Client: One aspartate stands out at this site, a negative charge on a helix among mostly hydrophobic neighbours. The target is a DUF3368 domain-containing protein from Pseudomonadota, possibly just one domain of it.

The target sequence is: MPNTLLISDANILIDMNVAGLLEATFTLEFDFAVPDVLFEEELHDQHPDLPGLGLKILELTATTIEQS

The starting minibinder, 93 residues long, is: SSKREKKQKKQLKKVVKKAKKLLKKAFDLIDKDGDPDNDDLKDRIKRSLDELDEILKVIEEESPQEIAIDVINALAKVARLIILVRKKLKKNN

Modelled complex:
């Protein structure tokens, strides 16, 4: 089901937020999501409001752990 | 359904038009001084505005699910350009 858009580059969200486009982007009827590690490492400190605006945080799965 | 897709298309067009409006405003601000150091940035903005116009046409023809990622990538480019304009204006302030 392609209503989920997984964003793997935090700069997309950061740039949109700084430029004033992010809130409008989140009015779209799509689920915008990032991996939880990306949110914690790159977004949480400077952009803690993103989940409240609609950003979904996806927990990394055992697949990532199994690679090591 | 087609009704949900029409709503999604309308929302996509609205966001693209908002981005276009912001980018045009940024262009006007950086164009005001006539500084030739800004010619490359102004050219990038013009190309992005043309890309947004093309996206507006494609939104009419394609499903919103198929074009959504292209819209987001275009908005990210617009956001970067707006940030660059702001840096130029701050430097000239």
């Amino acid at each position: 089901m392609p209503n989920t858009l997984l964003i793997s580059d935090a700069n997309i969200l950061i740039d949109m937020n700084v430029a004033g486009l992010l809130e409008a982007t989140f009015t779209l009827e799509f689920d915008f999501a990032v991996p939880d590690v990306l949110f914690e490492e790159e977004l949480h400190d400077q952009h803690p409001d993103l989940p409240g605006l609609g950003l979904k945080i996806l927990e990394l799965t055992a697949t990532t752990i199994e690679q090591s | 359904s087609s009704k949900r897709e029409k709503k999604q298309k309308k929302q996509l067009k609205k966001v693209v038009k908002k981005a276009k409006k912001l980018l045009k405003k940024a262009f006007d601000l950086i164009d005001k001084d006539g500084d030739p150091d800004n010619d490359d940035l102004k050219d990038r903005i013009k190309r992005s505005l043309d890309e947004l116009d093309e996206i507006l046409k494609v939104i009419e023809e394609e499903s919103p699910q198929e074009i959504a990622i292209d819209v987001i990538n275009a908005l990210a480019k617009v956001a970067r350009l707006i940030i660059l304009v702001r840096k130029k204006l701050k430097k000239n302030n």

How do they meet?

Consultant: That aspartate is the target's D15, which forms a salt bridge with R80 on binder helix 3. The same helix covers target L5, I12, M16, F30 and F32, while binder helix 1 runs along target L21, A24, L28 and E29. All structures and outcomes here come from computer predictions, with nothing measured at the bench.

Client: Binder V15, on helix 1, rests against target A24 and L28. What does V15→S do?

Consultant: The design falls far behind the start in the prediction. The model no longer places the binder with confidence, so there are no new contacts to describe. A small polar serine probably cannot replace valine's hydrophobic cover over these residues.

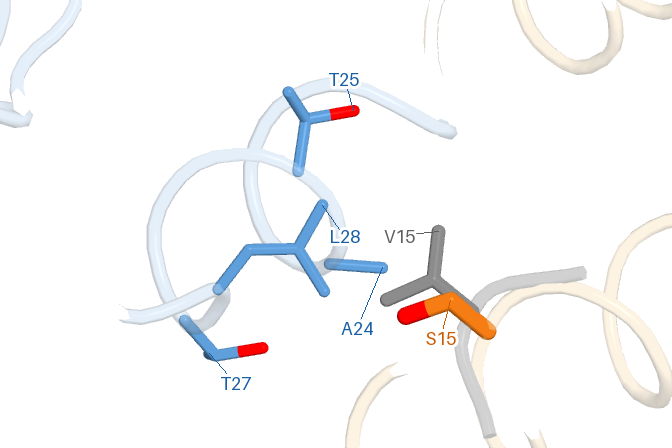
V15→S near target A24, T25, T27 and L28, with the old side chain gray, the new one orange and target residues blue. These views use one predicted model apiece and draw its polar contacts as dashes; the text goes by what most predictions agree on, which may be fewer bonds.

Client: Binder R86, on helix 3, hydrogen bonds to the backbone of target V18 and A19 and leans on that alanine. How about R86→K?

Consultant: It comes out about level in the prediction. Lysine keeps the bond to V18 but loses touch with target A19, suggesting that arginine's extra contacts add little.

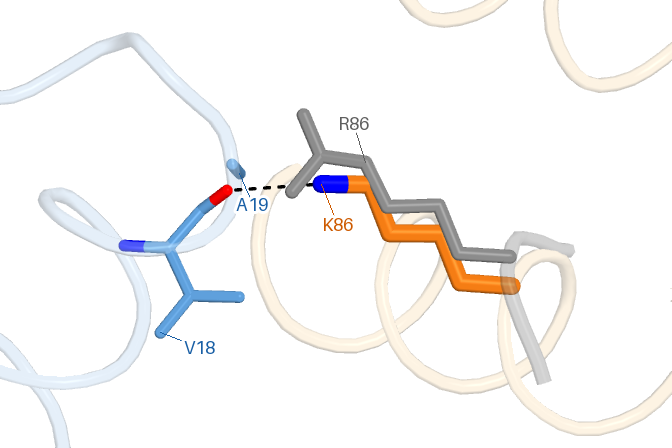
R86→K beside target V18 and A19.

Client: Binder Q11, on helix 1, lies against target E29 and hydrogen bonds to its backbone. What follows from Q11→F?

Consultant: The prediction puts it far behind. Phenylalanine contacts target L28 and E29, and binder Q8 settles against E29, but position 11 loses its hydrogen bond and binder A19 leaves target L21. The rigid ring may displace the helix beside a loop better suited to a polar partner.

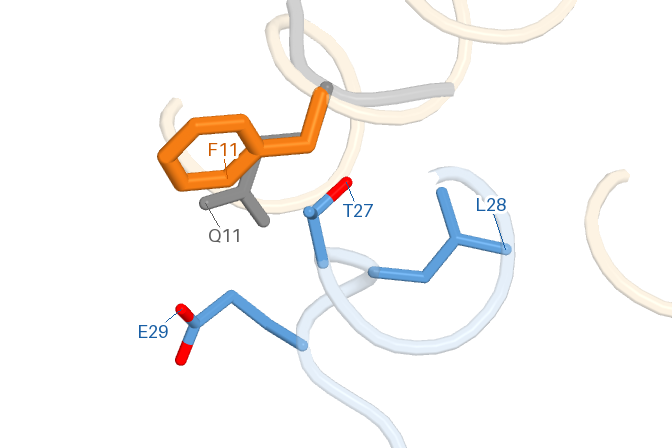
Q11→F with target T27, L28 and E29.

Client: Back at binder R86, with its backbone bonds to target V18 and A19, what about R86→W?

Consultant: The predicted result is essentially unchanged. Tryptophan rests on target A19 without those hydrogen bonds, so they appear dispensable.

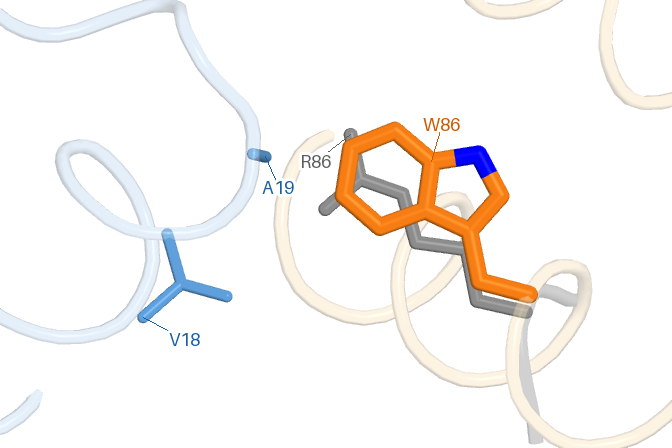
R86→W beside target V18 and A19.

Client: Binder I72, on helix 3, touches target F32. How does I72→V fare?

Consultant: It roughly ties with the start in the prediction. Valine is a carbon smaller but still branched and hydrophobic, and it still reaches F32, which seems sufficient.

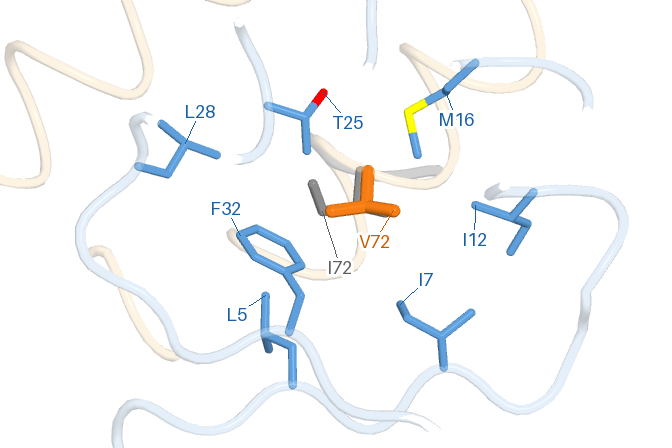
I72→V among target L5, I7, I12, M16, T25, L28 and F32.

Client: Binder A68, a turn earlier, sits against target L5 and F30. And A68→L?

Consultant: This design comes out ahead in the prediction and becomes the running best. Leucine keeps alanine's partners and adds target F32, while binder I69 and I72 now meet target L5. Binder K18 loosens from target A24, and R86 from target A19. Leucine probably fills hydrophobic space that alanine leaves open, outweighing those losses.

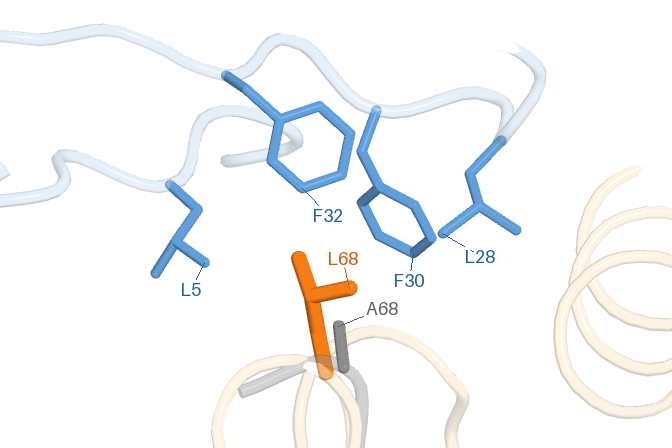
A68→L with target L5, L28, F30 and F32.

Client: Binder K46, on helix 2, has no lasting contact with the target. With L68 carried forward, what does K46→S do?

Consultant: The prediction has it even with the running best. Serine makes no steady contact either, as expected away from the interface. Binder K18 returns to target A24, with no evident benefit.

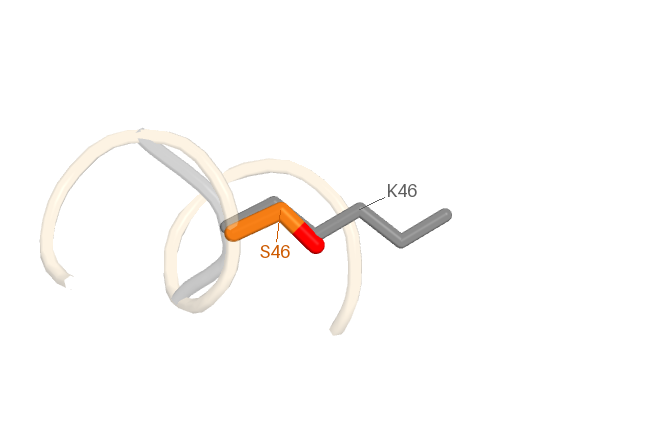
K46→S, with no target residue near enough to draw.

Client: Binder K18, on helix 1, only grazes target G20, L21 and A24. What happens with K18→L?

Consultant: There is no clear predicted change. Leucine does settle against target L21, but a hydrophobic contact at this margin apparently adds little.

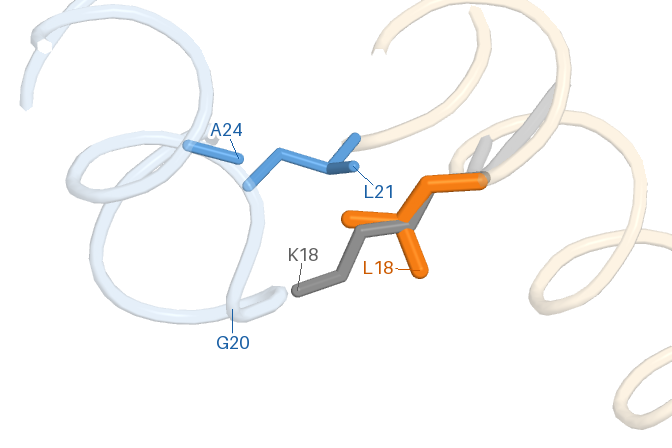
K18→L near target G20, L21 and A24.

Client: Binder K7, on helix 1, lies along target E29 and forms a salt bridge with it. How does K7→Y compare?

Consultant: It stays level in the prediction. Tyrosine rests on E29 without the charge pairing, and binder K18 meets target A24. Binder Q8 and Q11 lose their hydrogen bonds to the E29 backbone, and Q8 also loses its bond to target N3. The contacts do not explain why so much polar bonding can go at no apparent cost.

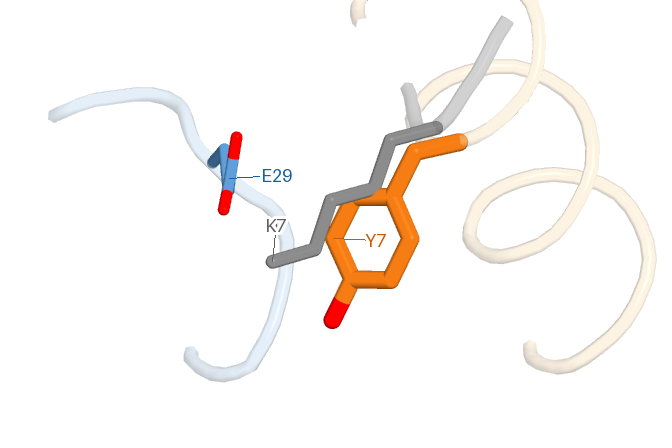
K7→Y beside target E29.

Client: Its neighbour, binder K6, makes no steady target contact. What about K6→R?

Consultant: The prediction hardly moves. Arginine preserves the positive charge and likewise finds no regular partner on the target.

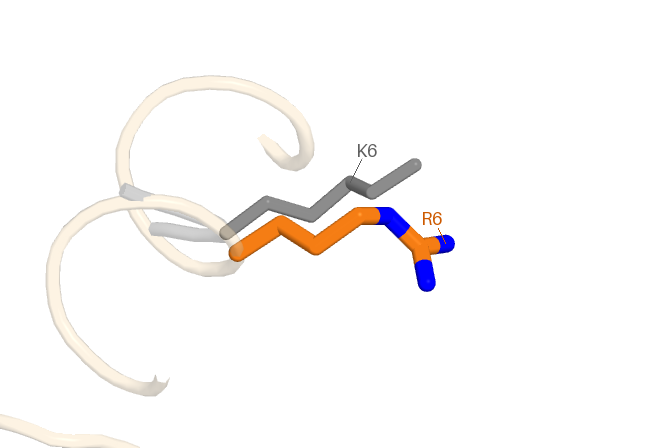
K6→R, with no target residue close enough to show.

Client: Binder L12, on helix 1, presses against target L28. What comes of L12→M?

Consultant: In the prediction it moves ahead, so the running best now carries M12 and L68. Methionine keeps target L28 and also reaches F30, probably because its chain is longer and more flexible. Binder R4 now rests on target N3 and Q8 on target E29, while Q11 trades its bond to the E29 backbone for one to target T27. Binder L75 loses contact with target M16.

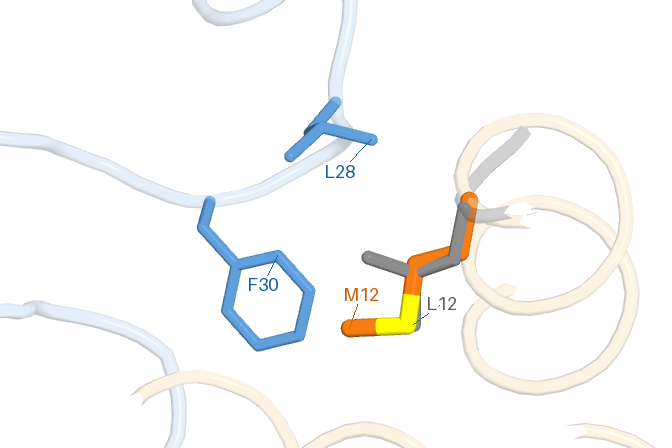
L12→M with target L28 and F30.

Client: Binder L22, further along helix 1, touches target L21. And L22→K?

Consultant: It comes out neither ahead nor behind in the prediction. Lysine still contacts L21, presumably using its hydrocarbon stem while the charged tip stays in water.

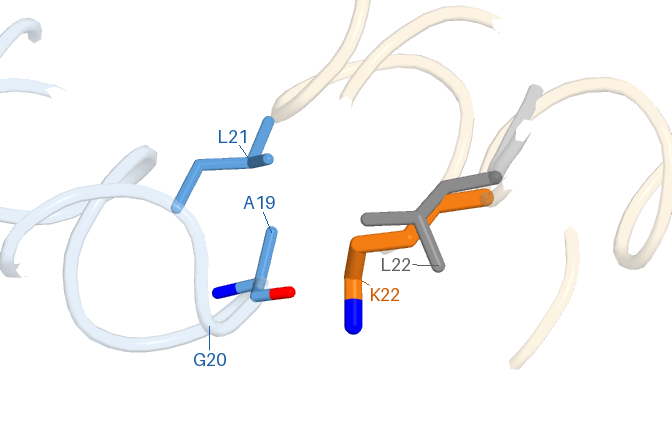
L22→K near target A19, G20 and L21.

Client: In this running best, binder R86 bonds to the backbone of target V18 and A19 and rests on the alanine. What does R86→Q do?

Consultant: The two designs are about equal in the prediction. Glutamine merely brushes V18, while binder R4 and Q65 stop resting on target N3 and P2, respectively. With lysine and tryptophan also tolerated, position 86 seems to contribute little.

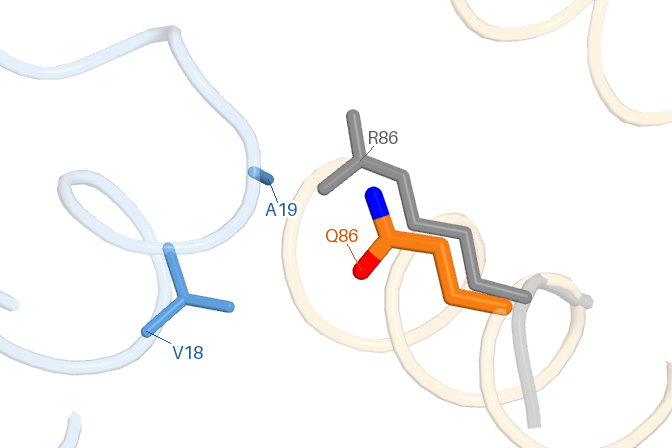
R86→Q beside target V18 and A19.

Client: Binder K18 now just skims target A24. How does K18→L fare with M12 present?

Consultant: The predicted outcome is again a draw. Leucine also just skims A24, which fits a position on the fringe of the interface.

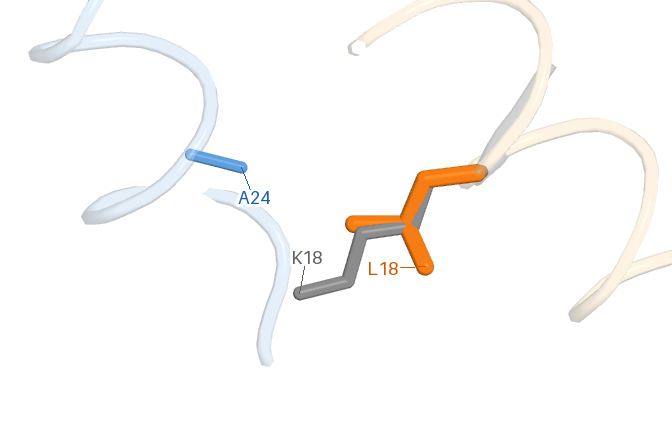
K18→L near target A24.

Client: Binder I69, on helix 3, lies against target L5. What about I69→V?

Consultant: It keeps pace with the running best in the prediction. Valine scarcely reaches L5, and binder K18 rests on target A24 again. Binder L68 and I72 also cover L5 in the running best, which may make this contact expendable.

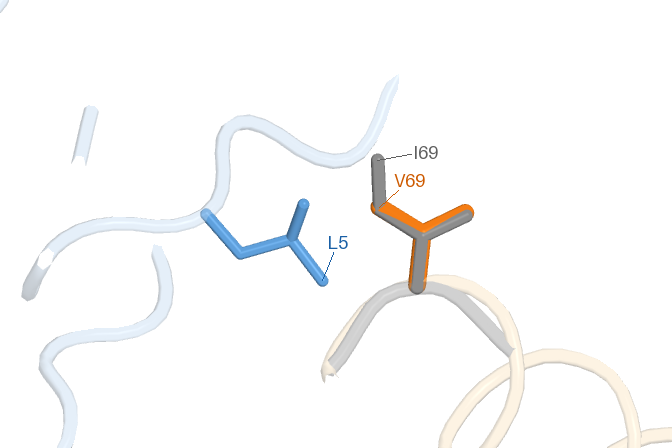
I69→V beside target L5.

Client: Binder L68 contacts target L5, F30 and F32. What happens with L68→M?

Consultant: That design comes out behind in the prediction. Methionine keeps both phenylalanines but exchanges target L5 for L28. Binder I72 and L75 gain contact with target M16, while R4 comes away from target N3, and Q8 loses its bond to N3 and its packing against E29. Leucine's branched shape probably fits here better than either a small alanine or a slender methionine.

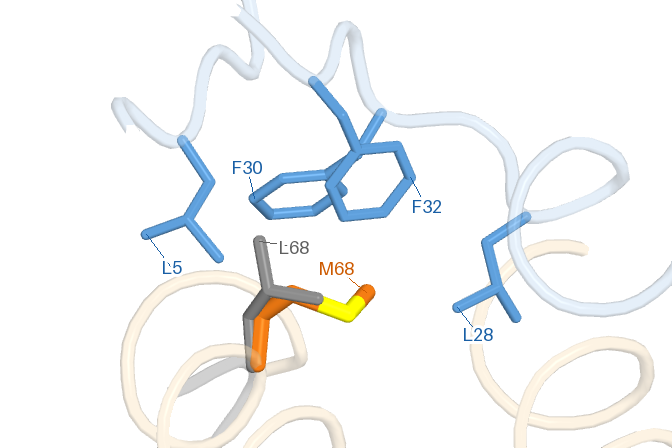
L68→M with target L5, L28, F30 and F32.

Client: Which design is best overall?

Consultant: The one carrying L12→M + A68→L. It comes out far ahead of the start in the prediction, with a confidently modelled interface, though whether it really binds is unknown.

Its sequence is: SSKREKKQKKQMKKVVKKAKKLLKKAFDLIDKDGDPDNDDLKDRIKRSLDELDEILKVIEEESPQEILIDVINALAKVARLIILVRKKLKKNN

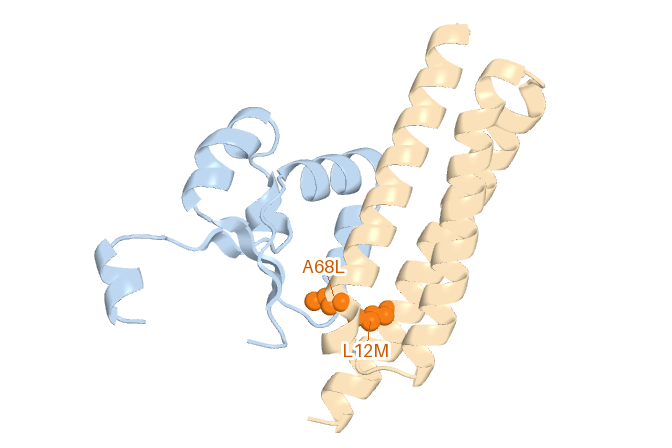
The whole final complex, with the target pale blue, the binder pale orange and the side chains that differ from the start as orange spheres.

Client: So what does this target want from a binder?

Consultant: The predictions favor well-fitted hydrophobic side chains over target L5, A24, L28, F30 and F32. On the binder, that means leucine at 68, methionine at 12 and valine at 15, with isoleucine or valine at 72. Shape appears to matter, since methionine is preferred to leucine at 12 and the reverse holds at 68. The predictions also favor keeping glutamine at binder position 11, where it can hydrogen bond near target T27 and E29.

Binder A76, V78, A79, I82 and I83 cover the target stretch from I12 to L21, and R80 pairs with target D15. These remain unvaried, so their individual worth is unknown. Binder positions 6, 7, 18, 22, 46, 69 and 86 accept the substitutions tried without predicted gain. What the predictions disfavor is a small polar serine at 15, a bulky phenylalanine at 11, and giving up leucine at 68 for alanine or methionine.